# Mutations in a nanobody designed against dihydrofolate reductase

The target is dihydrofolate reductase from Alphaproteobacteria.

Target sequence: MIRGYIAQSTDGFVADRDGSVAFLTPFNDVDYGYDAFLGEIGTVVMGRATYDQILSFDVGWPYPDQRGIVVTSRPLDTRLGEVSAWSGPLPDLAAKLNAAGGGGDAWIVGGPRLQTAFIEAGLIDRLQLFVMPVLLGGGVPLFRSEGAPKSLALQDVRRFDKGVVGLGYRLP

Starting nanobody, numbered sequentially along the chain: QLQLVESGGGLVQAGGSLRLSCTASGSTYVMGWFRQGPGKEREFVAYIFSNGGTTYYADSVKGRFTISRDNAKNTLYLQMNSLKSEDTAVYYCAADKVFIIQFSVWGKGTRVTVSS

Folding the sequences together gives this model.
């Protein structure tokens, strides 16, 4: 199962016009249940920019109990964790993740453009969405459709501190 | 288990300065300061990543407060200048071992009182 765990603005943006997630900063102290979520995850999937940022901190791998897949055509530094590269189409990666079985779910960590690419290609099975009480007015949208609308099935609604709303959806 | 101990709070006159410290028992991806004034919701002040190059500040403290860290000592600092009565609060050190922006480890806080 492929999971999204994504914050967005009230007006539907996952990052601002500069690609920044700084709008999340006032909400850093809210408990979203991250540890319980991570306990369900066997594989983390991320873009190259996210992987390089982790390397720049030089404090180790943040996912010791999960395998890592980095979407990149460039060689990986494998000093951190159990990590492999993926350079093929995203639908083929999704098929590989769904076929793996038994090892927990796969989480599309980020950045924002990779998350939206998985959503737009219809590759997310479950979406946990956190709606921040902030209007951005532009930026990276959660979903950019040029085709028919996609229907979601509501699974969960939670109220969090500081006016944040959590929504759990299943995708077809 | 990661532990955080704040120090440096006290009573200070408006326009004065104070330096807060926070010592961590181990390495962290991100450390920051939050504060809670009397009868107010806890609010973000500043954070800094372990690479030392990325810092963020609340608008209310930009230009007056400076966050820094000494990774060799696992110590976080907040230099507070041009203090105002609105800065009166308990200041909490926070940290995470994961680079995701959700602080999971908290100190007990240090009280700052700004008198006019």
């Amino acid at each position: 199962m492929i999971r999204g765990y994504i914050a967005q603005s009230t007006d539907g943006f996952v990052a601002d016009r500069d690609g920044s997630v700084a709008f999340l900063t006032p909400f850093n102290d809210v408990d979203y249940g991250y540890d319980a979520f991570l306990g369900e995850i066997g594989t983390v999937v991320m873009g190259r920019a996210t992987y390089d940022q982790i390397l720049s901190f030089d404090v180790g791998w943040p996912y010791p109990d999960q395998r890592g897949i980095v979407v990149t055509s460039r060689p990986l530094d494998t000093r951190l964790g159990e990590v492999s590269a993926w350079s093929g189409p995203l639908p083929d990666l999704a098929a590989k993740l769904n076929a793996a079985g038994g090892g927990g779910d796969a989480w599309i960590v980020g950045g924002p453009r990779l998350q939206t690419a998985f959503i737009e290609a219809g590759l997310i099975d479950r979406l946990q969405l956190f709606v921040m009480p902030v209007l951005l007015g532009g930026g990276v949208p959660l979903f950019r459709s040029e085709g028919a609308p996609k229907s979601l099935a509501l699974q969960d609604v939670r109220r969090f501190d500081k006016g944040v709303v959590g929504l759990g959806y299943r995708l077809p | 288990q990661l532990q955080l101990v704040e120090s440096g709070g006290g009573l200070v006159q408006a326009g004065g300065s104070l330096r807060l410290s926070c010592t961590a028992s181990g390495s962290t991806y991100v450390m920051g300061w939050f504060r809670q004034g009397p009868g107010k919701e806890r609010e973000f002040v500043a954070y800094i990543f372990s690479n030392g190059g990325t810092t963020y500040y609340a608008d209310s403290v930009k230009g007056r407060f400076t966050i820094s860290r000494d990774n060799a000592k696992n110590t976080l600092y907040l230099q507070m200048n041009s203090l105002k009565s609105e800065d009166t609060a308990v200041y909490y050190c926070a940290a995470d071992k994961v680079f995701i922006i959700q602080f999971s480890v908290w100190g007990k806080g240090t009280r700052v009182t700004v008198s006019s």

All structures and effects on binding described here are computed predictions rather than measurements.

## Step 1: Phe99 to Pro

Mutating Phe99 to Pro in the nanobody's CDR3 loop leaves predicted affinity about the same. The phenylalanine lies against Gln53, Ile54 and Phe57 of a target helix, whereas proline meets target Phe57 and Pro62. Binder Ile101 also loses its backbone hydrogen bond to target Asn28. The new packing may offset these losses, and the starting design remains the running best.

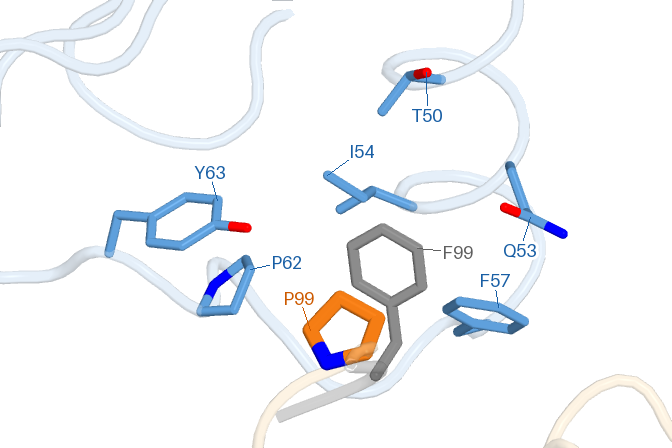
Phe99 to Pro, with the old side chain in gray, the new one in orange and target residues, including Gln53, Ile54, Phe57 and Pro62, in blue. Throughout, dashed lines are the polar contacts of just the one model drawn; the text goes by what most predictions agree on, which may be fewer bonds.

## Step 2: Phe49 to Met

Changing Phe49 to Met is predicted to weaken binding. The original ring rests on target Phe57, but the variant cannot be placed reliably, so its contacts are unknown. A flexible methionine may be a poor substitute for ring-to-ring packing. Phe49 stays.

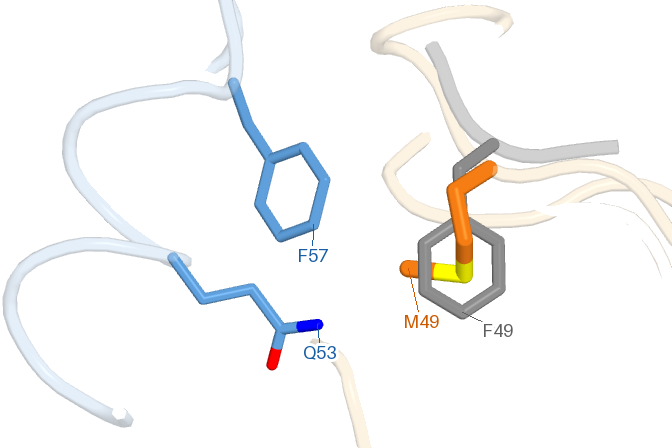
Phe49 to Met, with target Gln53 and Phe57.

## Step 3: Phe49 to Tyr and Ile100 to Val

With Phe49 to Tyr and Ile100 to Val together, predicted affinity increases. Tyrosine preserves the aromatic contact with target Phe57, while the shorter side chain at binder position 100 meets target Tyr34 instead of Trp107. Neither mutation can be credited separately, and both enter the running best.

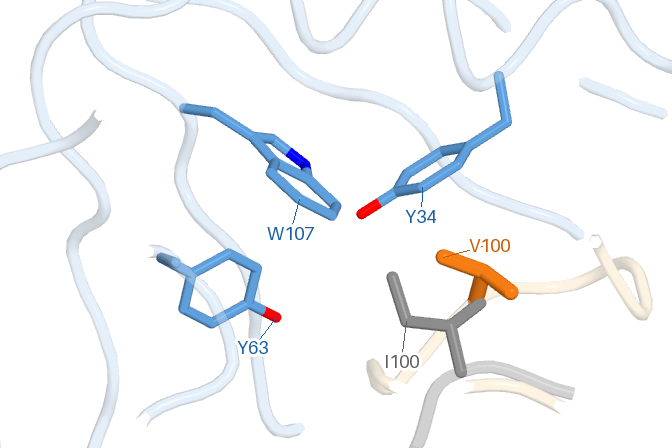
Ile100 to Val, with target Tyr34, Tyr63 and Trp107.

## Step 4: Asn51 to Leu and Val100 to Trp

Combining Asn51 to Leu with Val100 to Trp is predicted to diminish binding sharply. In the running best, Asn51 hydrogen-bonds to target Ser56 and touches Phe57, while Val100 sits against target Tyr34. The variant has no dependable modelled orientation. Leucine lacks the polar amide and tryptophan may be too bulky, so either could be responsible. Both are discarded.

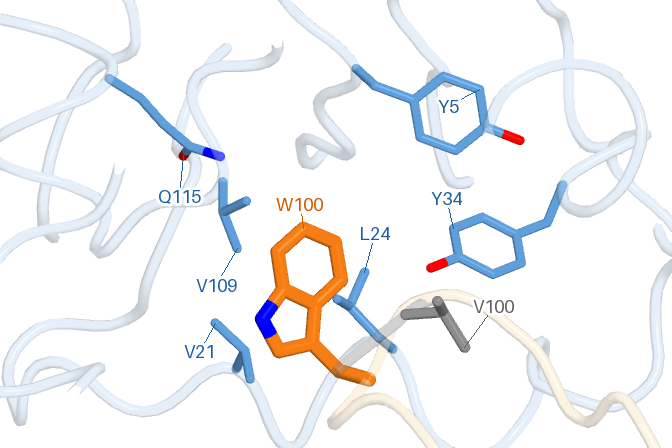
Val100 to Trp, with the variant laid onto the earlier design's pose, beside target Tyr5, Leu24, Tyr34 and Val109.

## Step 5: Phe103 to Lys

Predicted affinity decreases on mutating Phe103 to Lys. Phenylalanine packs against target Asn28 and pairs with it backbone to backbone, whereas lysine lies against target Val30 and Asp31. Binder Ser104 gains a hydrogen bond to the Asn28 backbone, but Ile101 loses its own bond to that residue. The binder also gives up Asn51's bond to target Ser56 and Gln102's packing with target Asp31. The ring may help seat the loop, and it is retained.

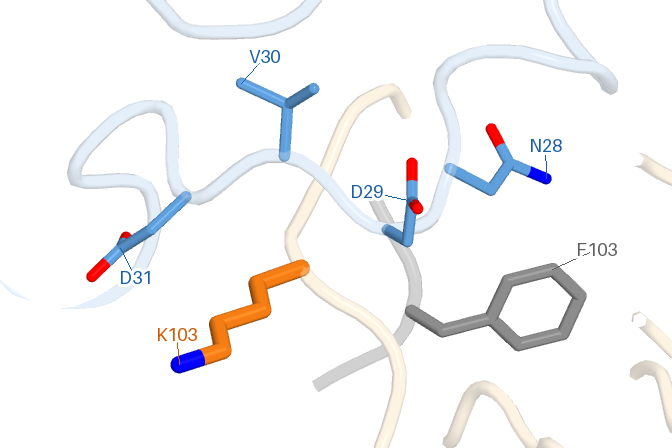
Phe103 to Lys, with target Asn28, Asp29, Val30 and Asp31.

## Step 6: Ile101 to Leu

The mutation Ile101 to Leu makes little difference to predicted binding. Isoleucine contacts the target aromatics Tyr5, Tyr32 and Phe130. Leucine loses Tyr5 but keeps the others, along with the backbone hydrogen bond to target Asn28. An equally large hydrophobic side chain apparently suffices, although the running best keeps Ile101.

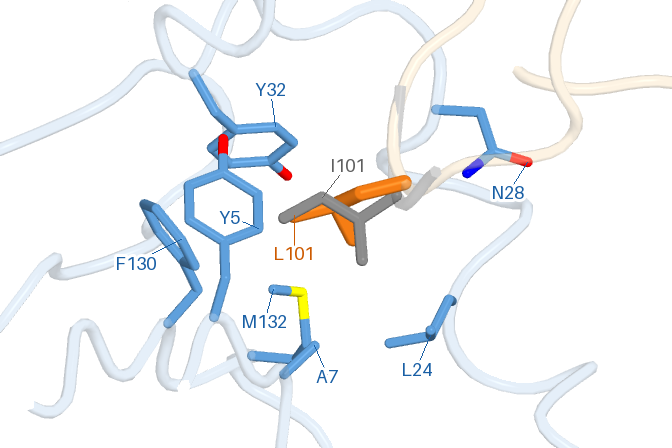
Ile101 to Leu, with target Tyr5, Asn28, Tyr32 and Phe130.

## Step 7: Phe103 to Tyr

Predicted affinity is essentially unchanged by Phe103 to Tyr. Both rings lie against target Asn28, and the backbone pairing persists. The added hydroxyl seems to be tolerated without contributing anything, so the mutation is not adopted.

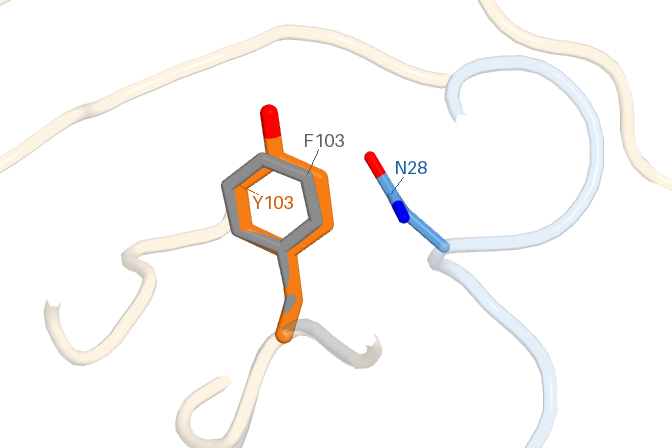
Phe103 to Tyr, with target Asn28.

## Step 8: Tyr56 to Met

Changing Tyr56 to Met is predicted to boost binding. Tyrosine touches Ala22 and Thr25 in a helical part of the target, while methionine touches only Ala22. The contacts do not explain the gain, though a slimmer, flexible side chain might fit this surface more easily. Met56 joins the running best.

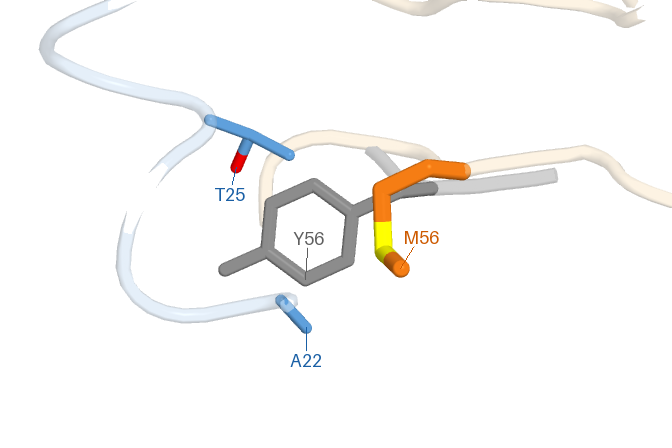
Tyr56 to Met, with target Ala22 and Thr25.

## Step 9: Phe99 to Lys and Phe103 to His

When Phe99 to Lys accompanies Phe103 to His, predicted affinity decreases steeply. Phe99 has no consistent partner in the running best, and lysine reaches target Val21 and Gln53. Histidine gives up Phe103's packing and backbone pairing with target Asn28, merely grazing target Tyr34, Pro62 and Tyr63.

The nanobody also shifts. Its Phe44 gains target Pro26, but its Tyr29, Phe34 and Glu41 lose interactions with target Gly60, Asn28 and Lys162, respectively. Either the new charge or the lost anchor at Asn28 could underlie the drop, and neither mutation is kept.

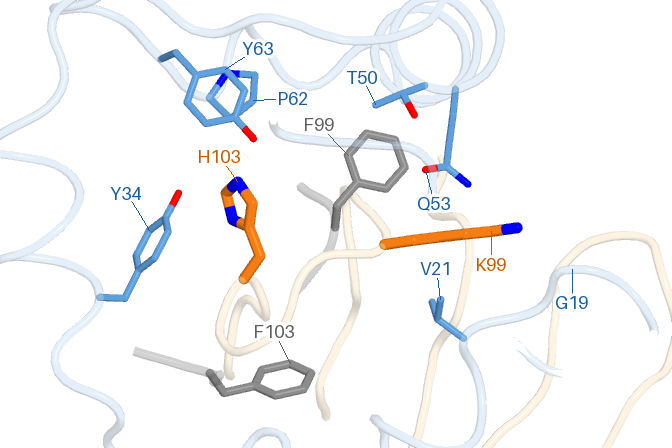
Phe99 to Lys and Phe103 to His, with target Val21, Tyr34, Gln53, Pro62 and Tyr63.

## Step 10: Val100 to Thr

The mutation Val100 to Thr is predicted to strengthen binding. Valine now only brushes target Asn28, whereas threonine settles against target Tyr34, and binder Phe99 gains contact with target Val109. Threonine resembles valine in shape but carries a hydroxyl, which may suit a partly polar site, although no new hydrogen bond appears. Thr100 is carried forward.

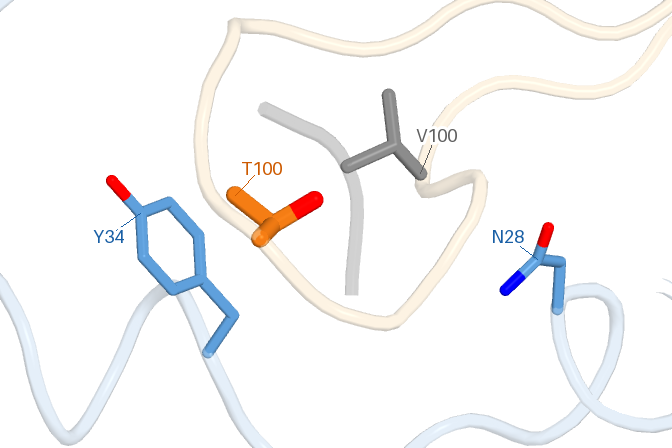
Val100 to Thr, with target Asn28 and Tyr34.

## Step 11: Val98 to Ile

Enlarging Val98 to Ile is predicted to diminish binding. Valine rests on target Phe57, and isoleucine keeps that contact while adding target Gln53. The contacts alone do not account for the loss, but the extra carbon may crowd the target helix. Val98 remains.

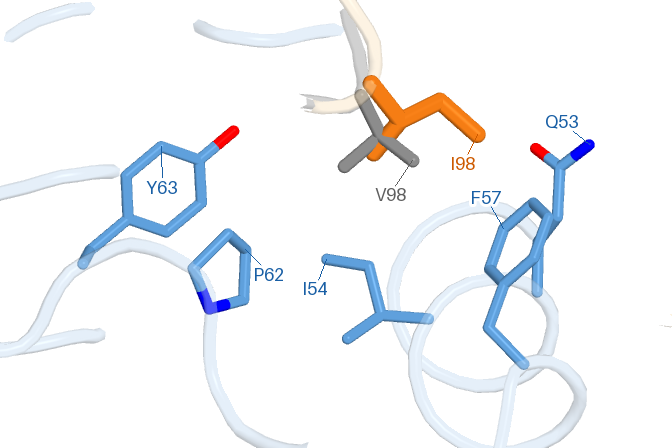
Val98 to Ile, with target Gln53, Ile54, Phe57 and Pro62.

## Step 12: Gln102 to Thr and Phe103 to Tyr

Together, Gln102 to Thr and Phe103 to Tyr are predicted to weaken binding greatly. Glutamine nestles along the target, hydrogen-bonding to Asp31 and to the backbone of Tyr32, Gly33 and Tyr34. Threonine still touches Tyr32 but bonds instead to the backbone of target Asn28 and Val30. Binder Val98 loses target Phe57, and Phe99 trades target Val109 for Phe57.

Tyr103 preserves the Asn28 contacts and is neutral on an earlier background in step 7. The likelier cause is therefore that threonine is too short to reproduce glutamine's network. The pair is rejected.

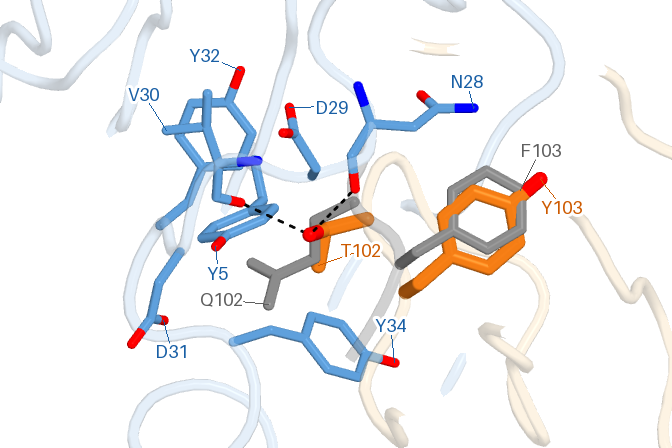
Gln102 to Thr and Phe103 to Tyr, with target Asn28, Val30, Asp31, Tyr32 and Tyr34.

## Step 13: Phe103 to Thr

Mutating Phe103 to Thr brings a large decrease in predicted affinity. Threonine keeps the backbone pairing with target Asn28 and adds a hydrogen bond to its backbone, but the ring's packing disappears. Binder Tyr29 loses its bond to the backbone of target Trp61, while Val98 and Phe99 part from target Phe57 and Thr50, respectively. Hydrogen bonding apparently cannot replace the aromatic surface, and Phe103 stays.

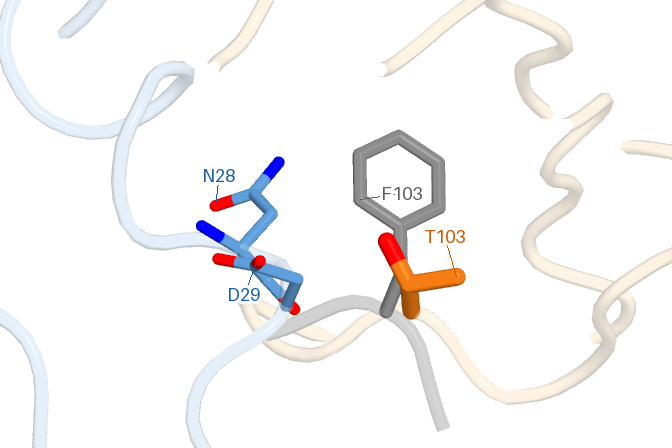
Phe103 to Thr, with target Asn28 and Asp29.

## Step 14: Ile101 to Val

Shortening Ile101 to Val is predicted to weaken binding. Isoleucine reaches target Tyr5, Ala7, Tyr32 and Phe130, of which valine retains only Tyr32. The backbone bond to target Asn28 is lost, as is binder Tyr29's bond to target Trp61. Given that leucine is tolerated, valine seems too small to reach the target's strands. Ile101 is retained.

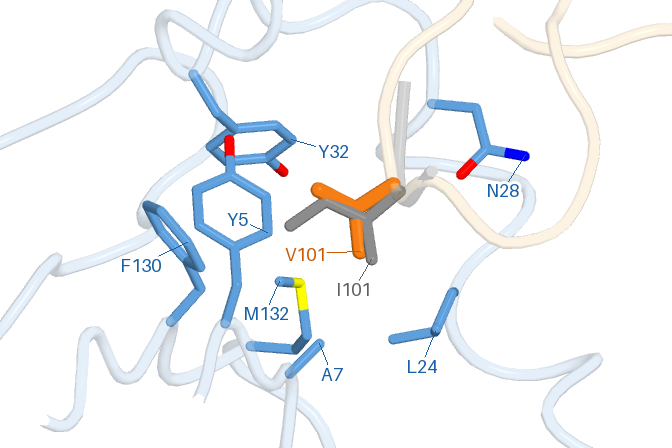
Ile101 to Val, with target Tyr5, Ala7, Tyr32 and Phe130.

## Step 15: Tyr47 to Ala and Tyr49 to Phe

Pairing Tyr47 to Ala with the reversion Tyr49 to Phe leaves predicted affinity roughly level. Position 47 touches target Thr25 either way, while position 49 moves from target Phe57 to Val21, Ala22 and Thr25. Binder Phe44 gains target Pro26, but Tyr29 loses target Val59 and its bonds to the Gly60 and Trp61 backbone. Phenylalanine may occupy space vacated by Tyr47, offsetting those losses. The running best is unchanged.

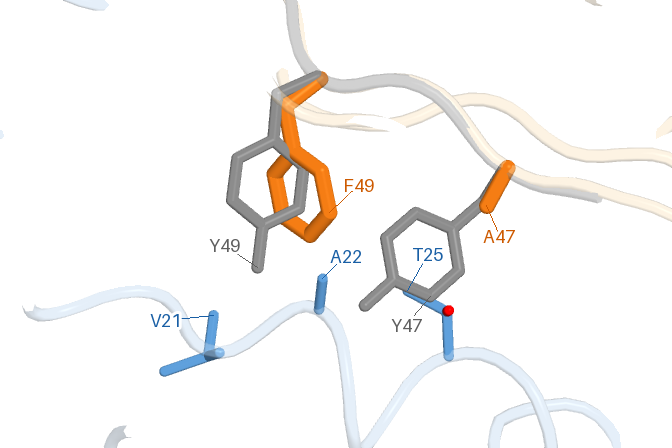
Tyr47 to Ala and Tyr49 to Phe, with the old binder laid onto the new pose, beside target Val21, Ala22 and Thr25.

## The resulting design: Phe49 to Tyr, Tyr56 to Met and Ile100 to Thr

The best design overall is that of step 10. Its predicted binding is far stronger than the starting nanobody's, although the interface is modelled with only moderate confidence.

Final sequence: QLQLVESGGGLVQAGGSLRLSCTASGSTYVMGWFRQGPGKEREFVAYIYSNGGTTMYADSVKGRFTISRDNAKNTLYLQMNSLKSEDTAVYYCAADKVFTIQFSVWGKGTRVTVSS

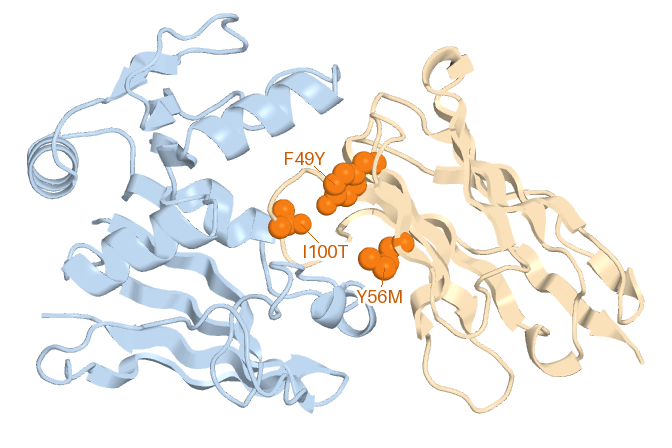
The whole final complex, with the target in pale blue, the binder in pale orange and its changed side chains, Tyr49, Met56 and Thr100, as orange spheres.

## What the target wants from a binder

The predictions favor a CDR3 anchored along target residues 28 to 34. Binder position 101 needs a hydrophobic side chain as large as Ile or Leu, position 102 probably needs glutamine's long polar reach, and position 103 does best with Phe or Tyr against target Asn28. Nearby, Thr is preferred to Val at 100 and Val to Ile at 98, while 99 tolerates Pro in the starting design.

Outside CDR3, the predictions favor an aromatic ring at binder position 49 and Met over Tyr at 56. Binder Tyr29 on the loop around target Gly60, and Arg42 in a salt bridge with target Asp29, also support the modelled interface, though neither is tested by mutation.

The changes to avoid are Met at 49, Ile at 98, Val at 101, and Lys or Thr at 103. Thr at 102 is probably harmful too, while Leu51, Lys99, Trp100 and His103 are suspect only as members of pairs predicted to weaken binding.